Biochemist: The target is the tRNA threonylcarbamoyladenosine biosynthesis protein TsaE, from unclassified Bacteroidota.

Target sequence: MISFKVKSLEELNEAAAWVLQNIGNNKIVAFYTEMGAGKTTLIKEICKQLNCMSNVTSPTYTIVNEYNTFENNSIFHFDFYRLSSTKEIIDIGFEEYINSENYCFIEWPELAEALLPINCQKINIKVDEKQNRLLTLYV

Starting minibinder: LLRLSADRQFFPFRDRETGSLLRLTFDNRRGRASLFERRPDGRFVELAARDVDEEEFRRIFREFERRFRPL

A model of the two together, with the target as the first chain:
């Protein structure tokens, strides 16, 4: 595992670049964070660096938002906070998205863990007392 | 309030009477709503589509929330 420390919100572009550099060709990224740790803000910056020009927000009602890049590729952004079971995740067709060769950024991934591919990248964000963030990339 | 900022958004519903999974989709780039049903093999088949603006889509979404169970 490797880590990157973020001391201010202005460093999020460097944090996003660090994530993209270290995940390589692995496009399925799961975000394990507490509420308020900044995962959606980080995902927004990652999407911007992938040439997404849309305003990225958490998919509160949608479960899944799709964004297009300049090259007409897709980014799928998931938020499973409201779901109650892995069956619901299967029912929305999650397995088709992760097999589509597009980026998949997953907030609240715990119910989906059995469905994640072996090469899924896992990111943890921890906030300290001074409001610094430590990003940890596992696997 | 429903946010409609993504390029496409997918809203899953369960039809309580039939058990079917429905997917209401908003394509923000085209201004188009589409309704899909999940088939037993897991594929989504389009049942209906029409051009809408955001206000029209919000009205459709509220009707679906009233009629069906959001996931």
């Amino acid at each position: 595992m490797i880590s990157f420390k973020v001391k201010s919100l202005e460093e999020l572009n460097e944090a996003a670049a660090w994530v993209l550099q270290n995940i390589g060709n692995n496009k399925i990224v799961a975000f394990y964070t507490e509420m308020g740790a900044g995962k959606t803000t980080l995902i927004k910056e990652i999407c911007k660096q992938l040439n997404c020009m849309s305003n990225v927000t958490s998919p509160t009602y949608t479960i899944v938002n799709e964004y297009n890049t300049f090259e007409n590729n897709s980014i799928f952004h998931f938020d499973f906070y409201r779901l109650s079971s892995t069956k619901e995740i299967i029912d929305i067709g999650f397995e088709e998205y992760i097999n589509s060769e597009n980026y998949c950024f997953i907030e609240w991934p715990e119910l989906a863990e059995a469905l994640l591919p072996i090469n899924c990248q896992k990111i943890n964000i921890k906030v300290d007392e001074k409001q610094n963030r430590l990003l940890t990339l596992y696997v | 309030l429903l946010r409609l900022s993504a390029d496409r958004q997918f809203f899953p519903f369960r039809d309580r009477e039939t058990g079917s999974l429905l997917r209401l989709t908003f394509d923000n780039r085209r201004g188009r709503a589409s309704l899909f049903e999940r088939r037993p093999d897991g594929r989504f088949v389009e049942l209906a589509a029409r051009d809408v603006d955001e206000e029209e889509f919000r009205r459709i979404f509220r009707e679906f929330e009233r009629r069906f169970r959001p996931l």

All structures and binding outcomes here come from computer prediction, not measurement. How does the binder fare with A6Q+R29P+E65K?

Structural biologist: Predicted binding is far weaker. In the starting design, our reference, binder Ala6 rests against target Asn65 and Tyr67, and binder Arg29 hydrogen-bonds to target Asn68. The variant cannot be placed reliably, so the cause is unclear.

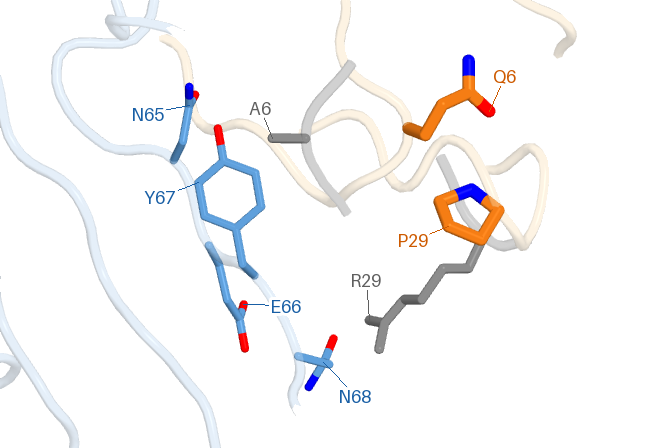
A6Q and R29P overlaid on the reference pose near target Asn65, Tyr67 and Asn68, with old side chains gray, new ones orange and target residues blue. In every panel, a dashed line is a polar contact in that particular model; the text goes by what most predictions agree on, which may be fewer bonds.

Biochemist: What about R14Q+R38K+F61M?

Structural biologist: It scores below the reference. Binder Arg14 and Arg38 both form salt bridges with target Asp91, and neither replacement does, although Lys38 still bonds to the target's Ile90 backbone. Met61 preserves the contact with target Tyr61. Losing the charge pairing is a plausible cause.

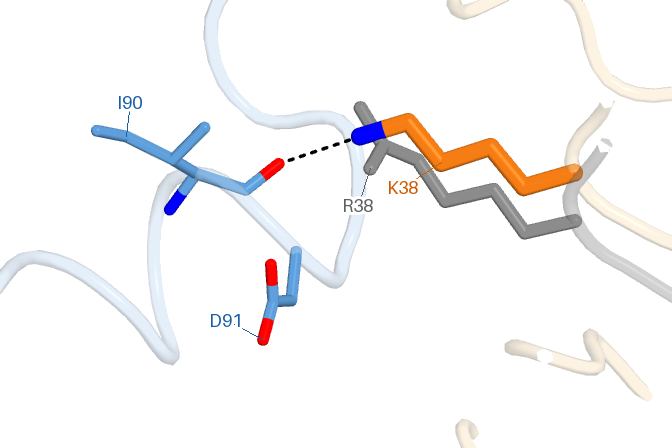
R38K beside target Ile90 and Asp91.

Biochemist: And P12F alone?

Structural biologist: Predicted binding is far stronger, making this the new reference. Like the proline, Phe12 in the binder's first strand meets target Ile63 and Ile92, and binder Leu21 now touches Ile92 too. The larger ring probably covers this hydrophobic patch more fully.

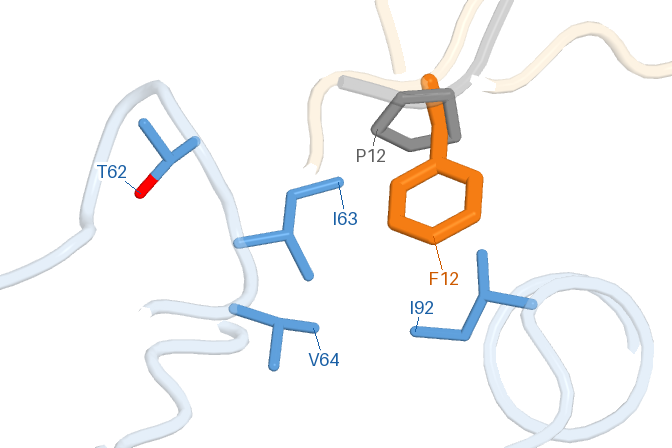
P12F with target Ile63, Val64 and Ile92.

Biochemist: What does adding R3E+F10R+F11H do?

Structural biologist: It ranks higher, and all three carry forward. Binder Arg10 keeps the backbone pairing with target Val64, while replacing a nonpolar contact to target Glu66 with a salt bridge and hydrogen-bonding to target Tyr97. Glu3 sits closer against target Thr57, and His11 still touches target Thr62. The salt bridge may help, but its share isn't isolated.

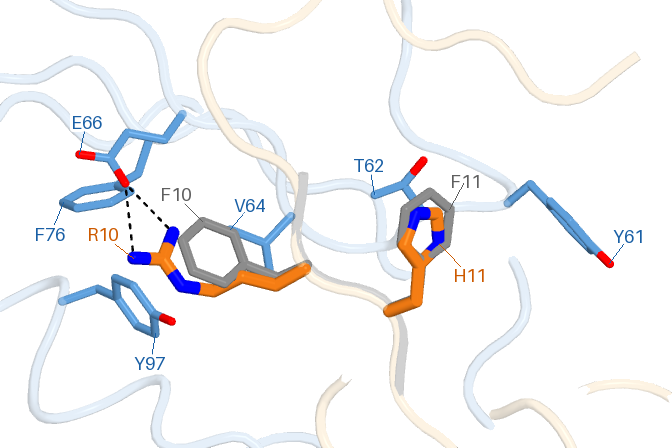
F10R and F11H near target Thr62, Val64, Glu66 and Tyr97.

Biochemist: How about R8Y+H11Y+F12E?

Structural biologist: That is computed to be highly unfavorable, with no dependable binding geometry. Tyrosine cannot reproduce binder Arg8's salt bridge to target Glu66, and Glu12 would bring a charge to the hydrophobic patch. Either could hurt.

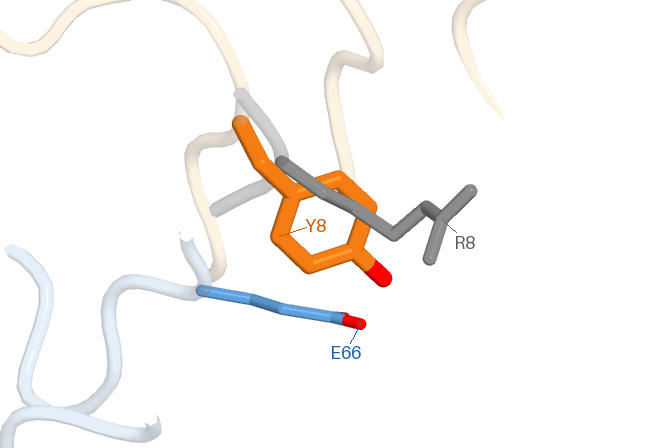
R8Y overlaid on the reference pose beside target Glu66.

Biochemist: And A6M+F12L+R23W?

Structural biologist: It ranks far lower, and its placement is uncertain. Methionine might crowd the spot where binder Ala6 meets target Asn65 and Tyr67, while leucine offers less surface than Phe12. Binder Arg23 only grazes target Tyr97 in the reference.

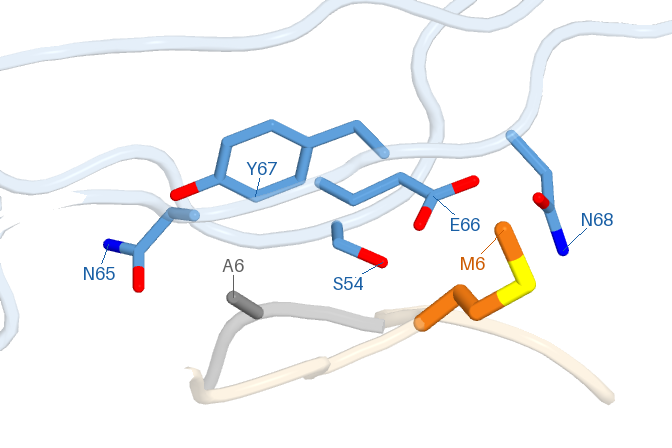
A6M overlaid on the reference pose near target Asn65 and Tyr67.

Biochemist: What happens with F12I+R14V+F44M?

Structural biologist: Predicted binding is much weaker, again without a trustworthy arrangement. The mutations remove two binder rings that touch target Ile92, plus a salt bridge partner of target Asp91, so several losses may add up.

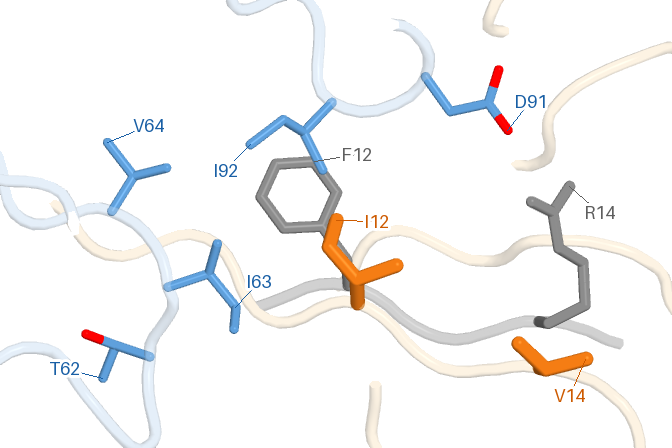
F12I and R14V near target Ile63, Asp91 and Ile92.

Biochemist: And A6I+D7T+F44Y?

Structural biologist: This scores far below the reference. Binder Asp7 hydrogen-bonds to target Ser54 and Asn68 and pairs its backbone with target Glu66, whereas Thr7 and Ile6 only brush that region. Tyr44 gains a bond to the target's Asp91 backbone, apparently too little to compensate.

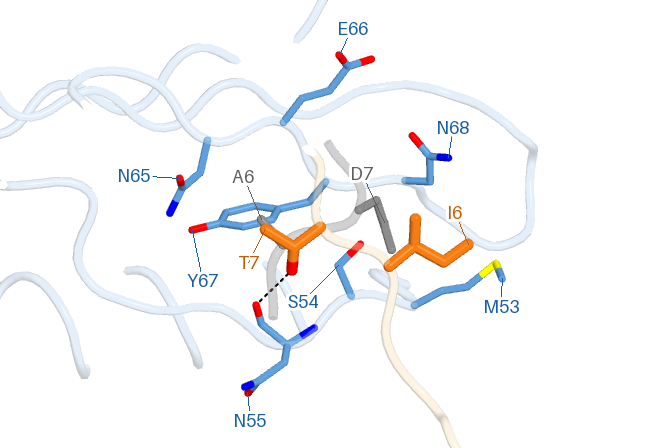
D7T and A6I near target Ser54, Glu66, Tyr67 and Asn68.

Biochemist: What about R8D+R10E+R69N?

Structural biologist: It is computed to be very unfavorable, and no reliable complex emerges. Binder Arg8 and Arg10 both pair with target Glu66, so acids there would probably repel it. Binder Arg69's salt bridge partner, target Glu88, would also face a neutral side chain.

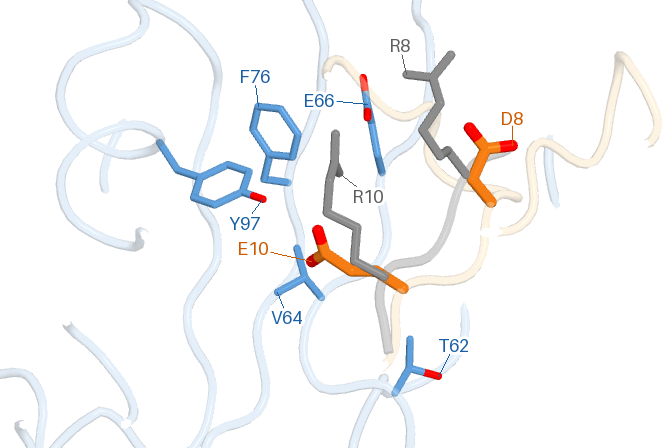
R10E and R8D overlaid on the reference pose near target Val64, Glu66 and Tyr97.

Biochemist: How does R10V+F12I+E65I do?

Structural biologist: It ranks much lower. Binder Val10 keeps the backbone pairing but reaches neither target Glu66 nor Tyr97. Ile12 loses target Ile63, and binder Leu21 and Phe44 leave target Ile92, suggesting a loosened hydrophobic cluster. In the binder's helix, Ile65 gives up a hydrogen bond to target Tyr61.

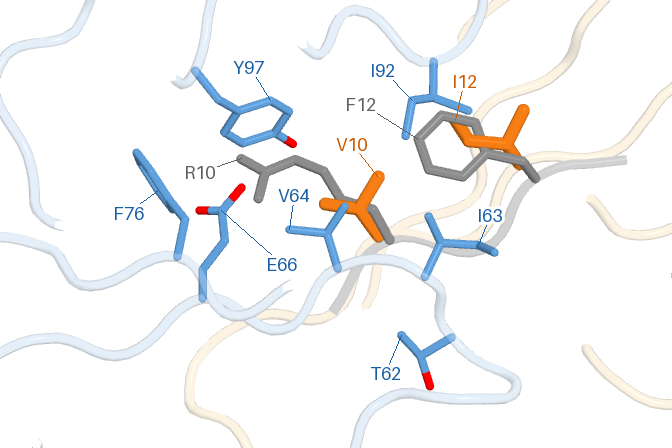
R10V and F12I near target Ile63, Glu66, Ile92 and Tyr97.

Biochemist: And A6Y+D7Y+E65L?

Structural biologist: Predicted binding is far weaker. Binder Tyr7 touches target Tyr67 but loses all of the aspartate's hydrogen bonds, and Tyr6 makes only glancing contact. Leu65 leans on target Tyr61 instead of bonding to it. The two rings may be too bulky for close strand pairing.

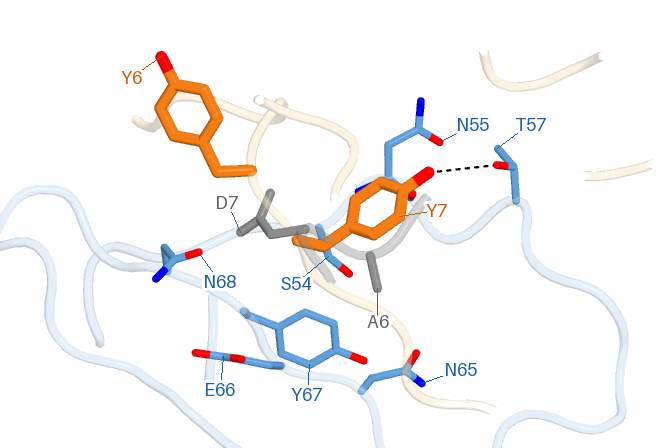
D7Y and A6Y near target Ser54, Glu66, Tyr67 and Asn68.

Biochemist: What about D7S by itself?

Structural biologist: It scores far below the reference. Binder Ser7 retains the bonds to target Ser54, Glu66 and Asn68, so the contacts don't explain the drop. Aspartate's charge or exact geometry may matter.

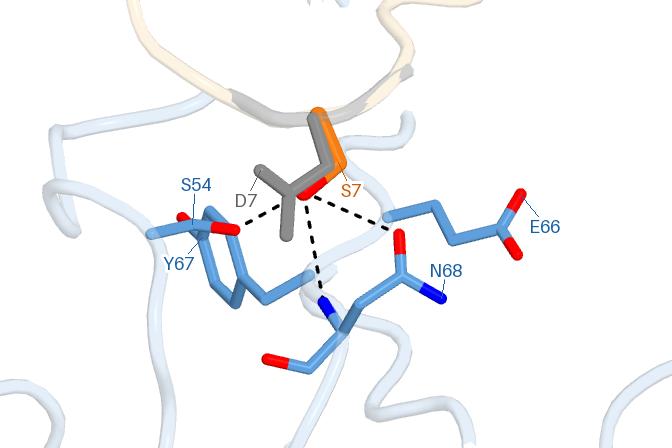
D7S with target Ser54, Glu66, Tyr67 and Asn68.

Biochemist: And E3S+D7K+Q9M?

Structural biologist: This ranks far lower. Binder Lys7 bonds to target Thr57 in place of the aspartate's partners, and binder Ala6 leaves target Asn65 and Tyr67, suggesting that this end of the strand shifts. Ser3 loses target Thr57, while Met9 still touches target Thr62.

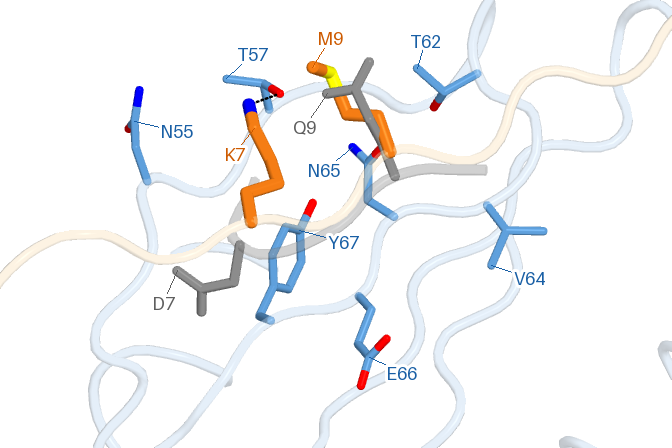
D7K and Q9M near target Thr57, Thr62, Glu66 and Tyr67.

Biochemist: What does E3I+S5E+R14K give?

Structural biologist: Weaker predicted binding. Binder Ile3 scarcely reaches target Thr57, and Glu5 bonds to the side chain of target Asn55 instead of its backbone. Lys14, though positive, loses the salt bridge to target Asp91, perhaps lacking arginine's reach.

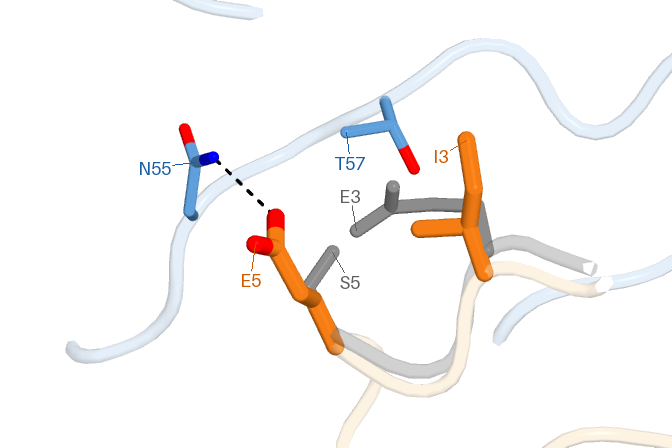
S5E and E3I near target Asn55 and Thr57.

Biochemist: And D7A alone?

Structural biologist: It is computed to be strongly unfavorable. Binder Ala7 keeps the backbone pairing with target Glu66 but loses the bonds to target Ser54 and Asn68. Since serine keeps those bonds and also scores poorly, the carboxylate itself seems important.

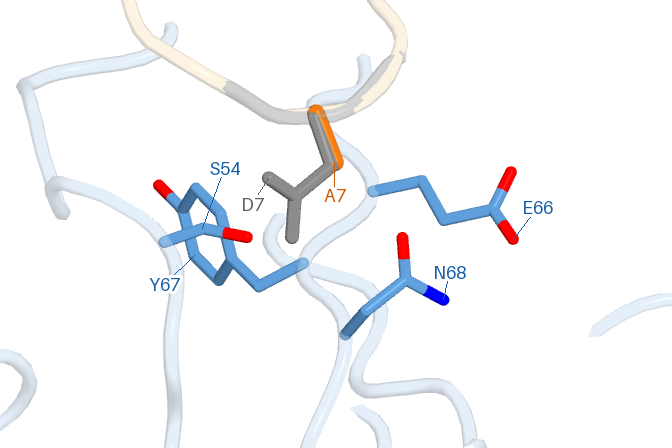
D7A with target Ser54, Glu66, Tyr67 and Asn68.

Biochemist: How about Q9N+H11A+E55D?

Structural biologist: It scores above the reference and replaces it. Binder Ala11 forms a backbone hydrogen bond with target Thr62, where histidine merely touched, and Phe12 now reaches target Val64. Asn9 makes lighter contact, Asp55 makes no lasting contact, and binder Arg10 loses its bond to target Tyr97. Smaller side chains may let the strands close up, though no mutation is tested alone.

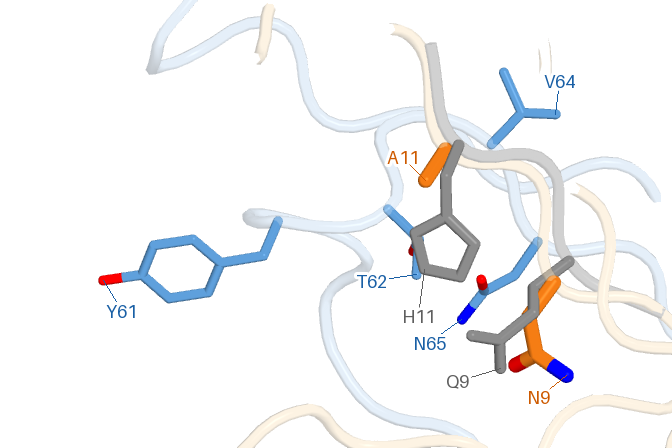
Q9N and H11A near target Thr62, Val64 and Asn65.

Biochemist: And D7S+A11F+F12V?

Structural biologist: Predicted binding is much weaker. Binder Phe11 touches target Thr62 but loses the backbone bond, and Val12 keeps target Ile92 while losing Ile63 and Val64. Ser7 preserves its contacts, yet was already unfavorable alone in the previous reference.

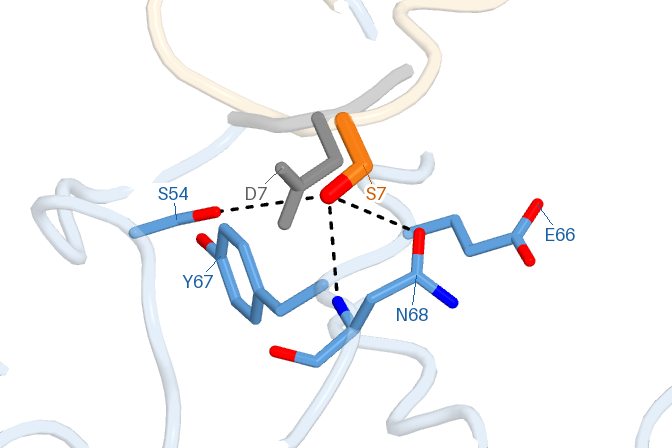
D7S near target Ser54, Glu66, Tyr67 and Asn68.

Biochemist: Which design is best overall?

Structural biologist: The one carrying R3E+Q9N+F10R+F11A+P12F+E55D. It ranks far higher than the start, with a confidently predicted interface.

Its sequence is: LLELSADRNRAFFRDRETGSLLRLTFDNRRGRASLFERRPDGRFVELAARDVDEDEFRRIFREFERRFRPL

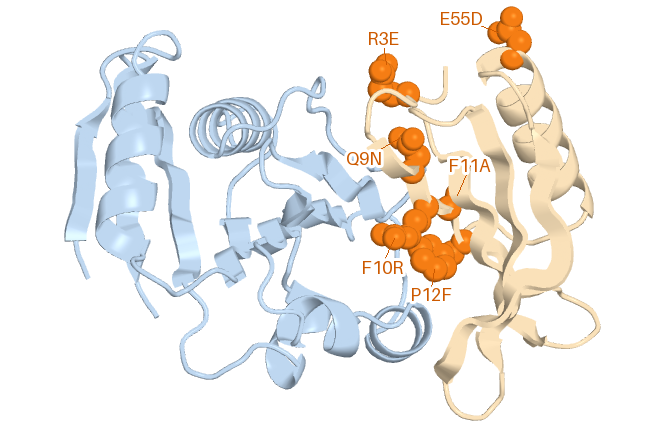
The final complex, with the target pale blue, the binder pale orange and side chains that differ from the start as orange spheres.

Biochemist: So what does this target want from a binder?

Structural biologist: The predictions favor a binder strand whose backbone pairs with target Thr62, Val64 and Glu66. Single mutations give the clearest evidence for two binder positions: aspartate at 7, beside target Ser54 and Asn68, and phenylalanine at 12, against target Ile63, Val64 and Ile92, where binder Leu21 and Phe44 also gather around Ile92.

Combined mutations suggest arginines at binder positions 8 and 10 for target Glu66, and at 14 and 38 for target Asp91, with binder Arg69 pairing with target Glu88. They also point to alanine at 6 and 11. The predictions argue against replacing Asp7 and, less directly, against bulk at 6, smaller or charged residues at 12, acids facing Glu66, and lysine in place of the arginines at Asp91.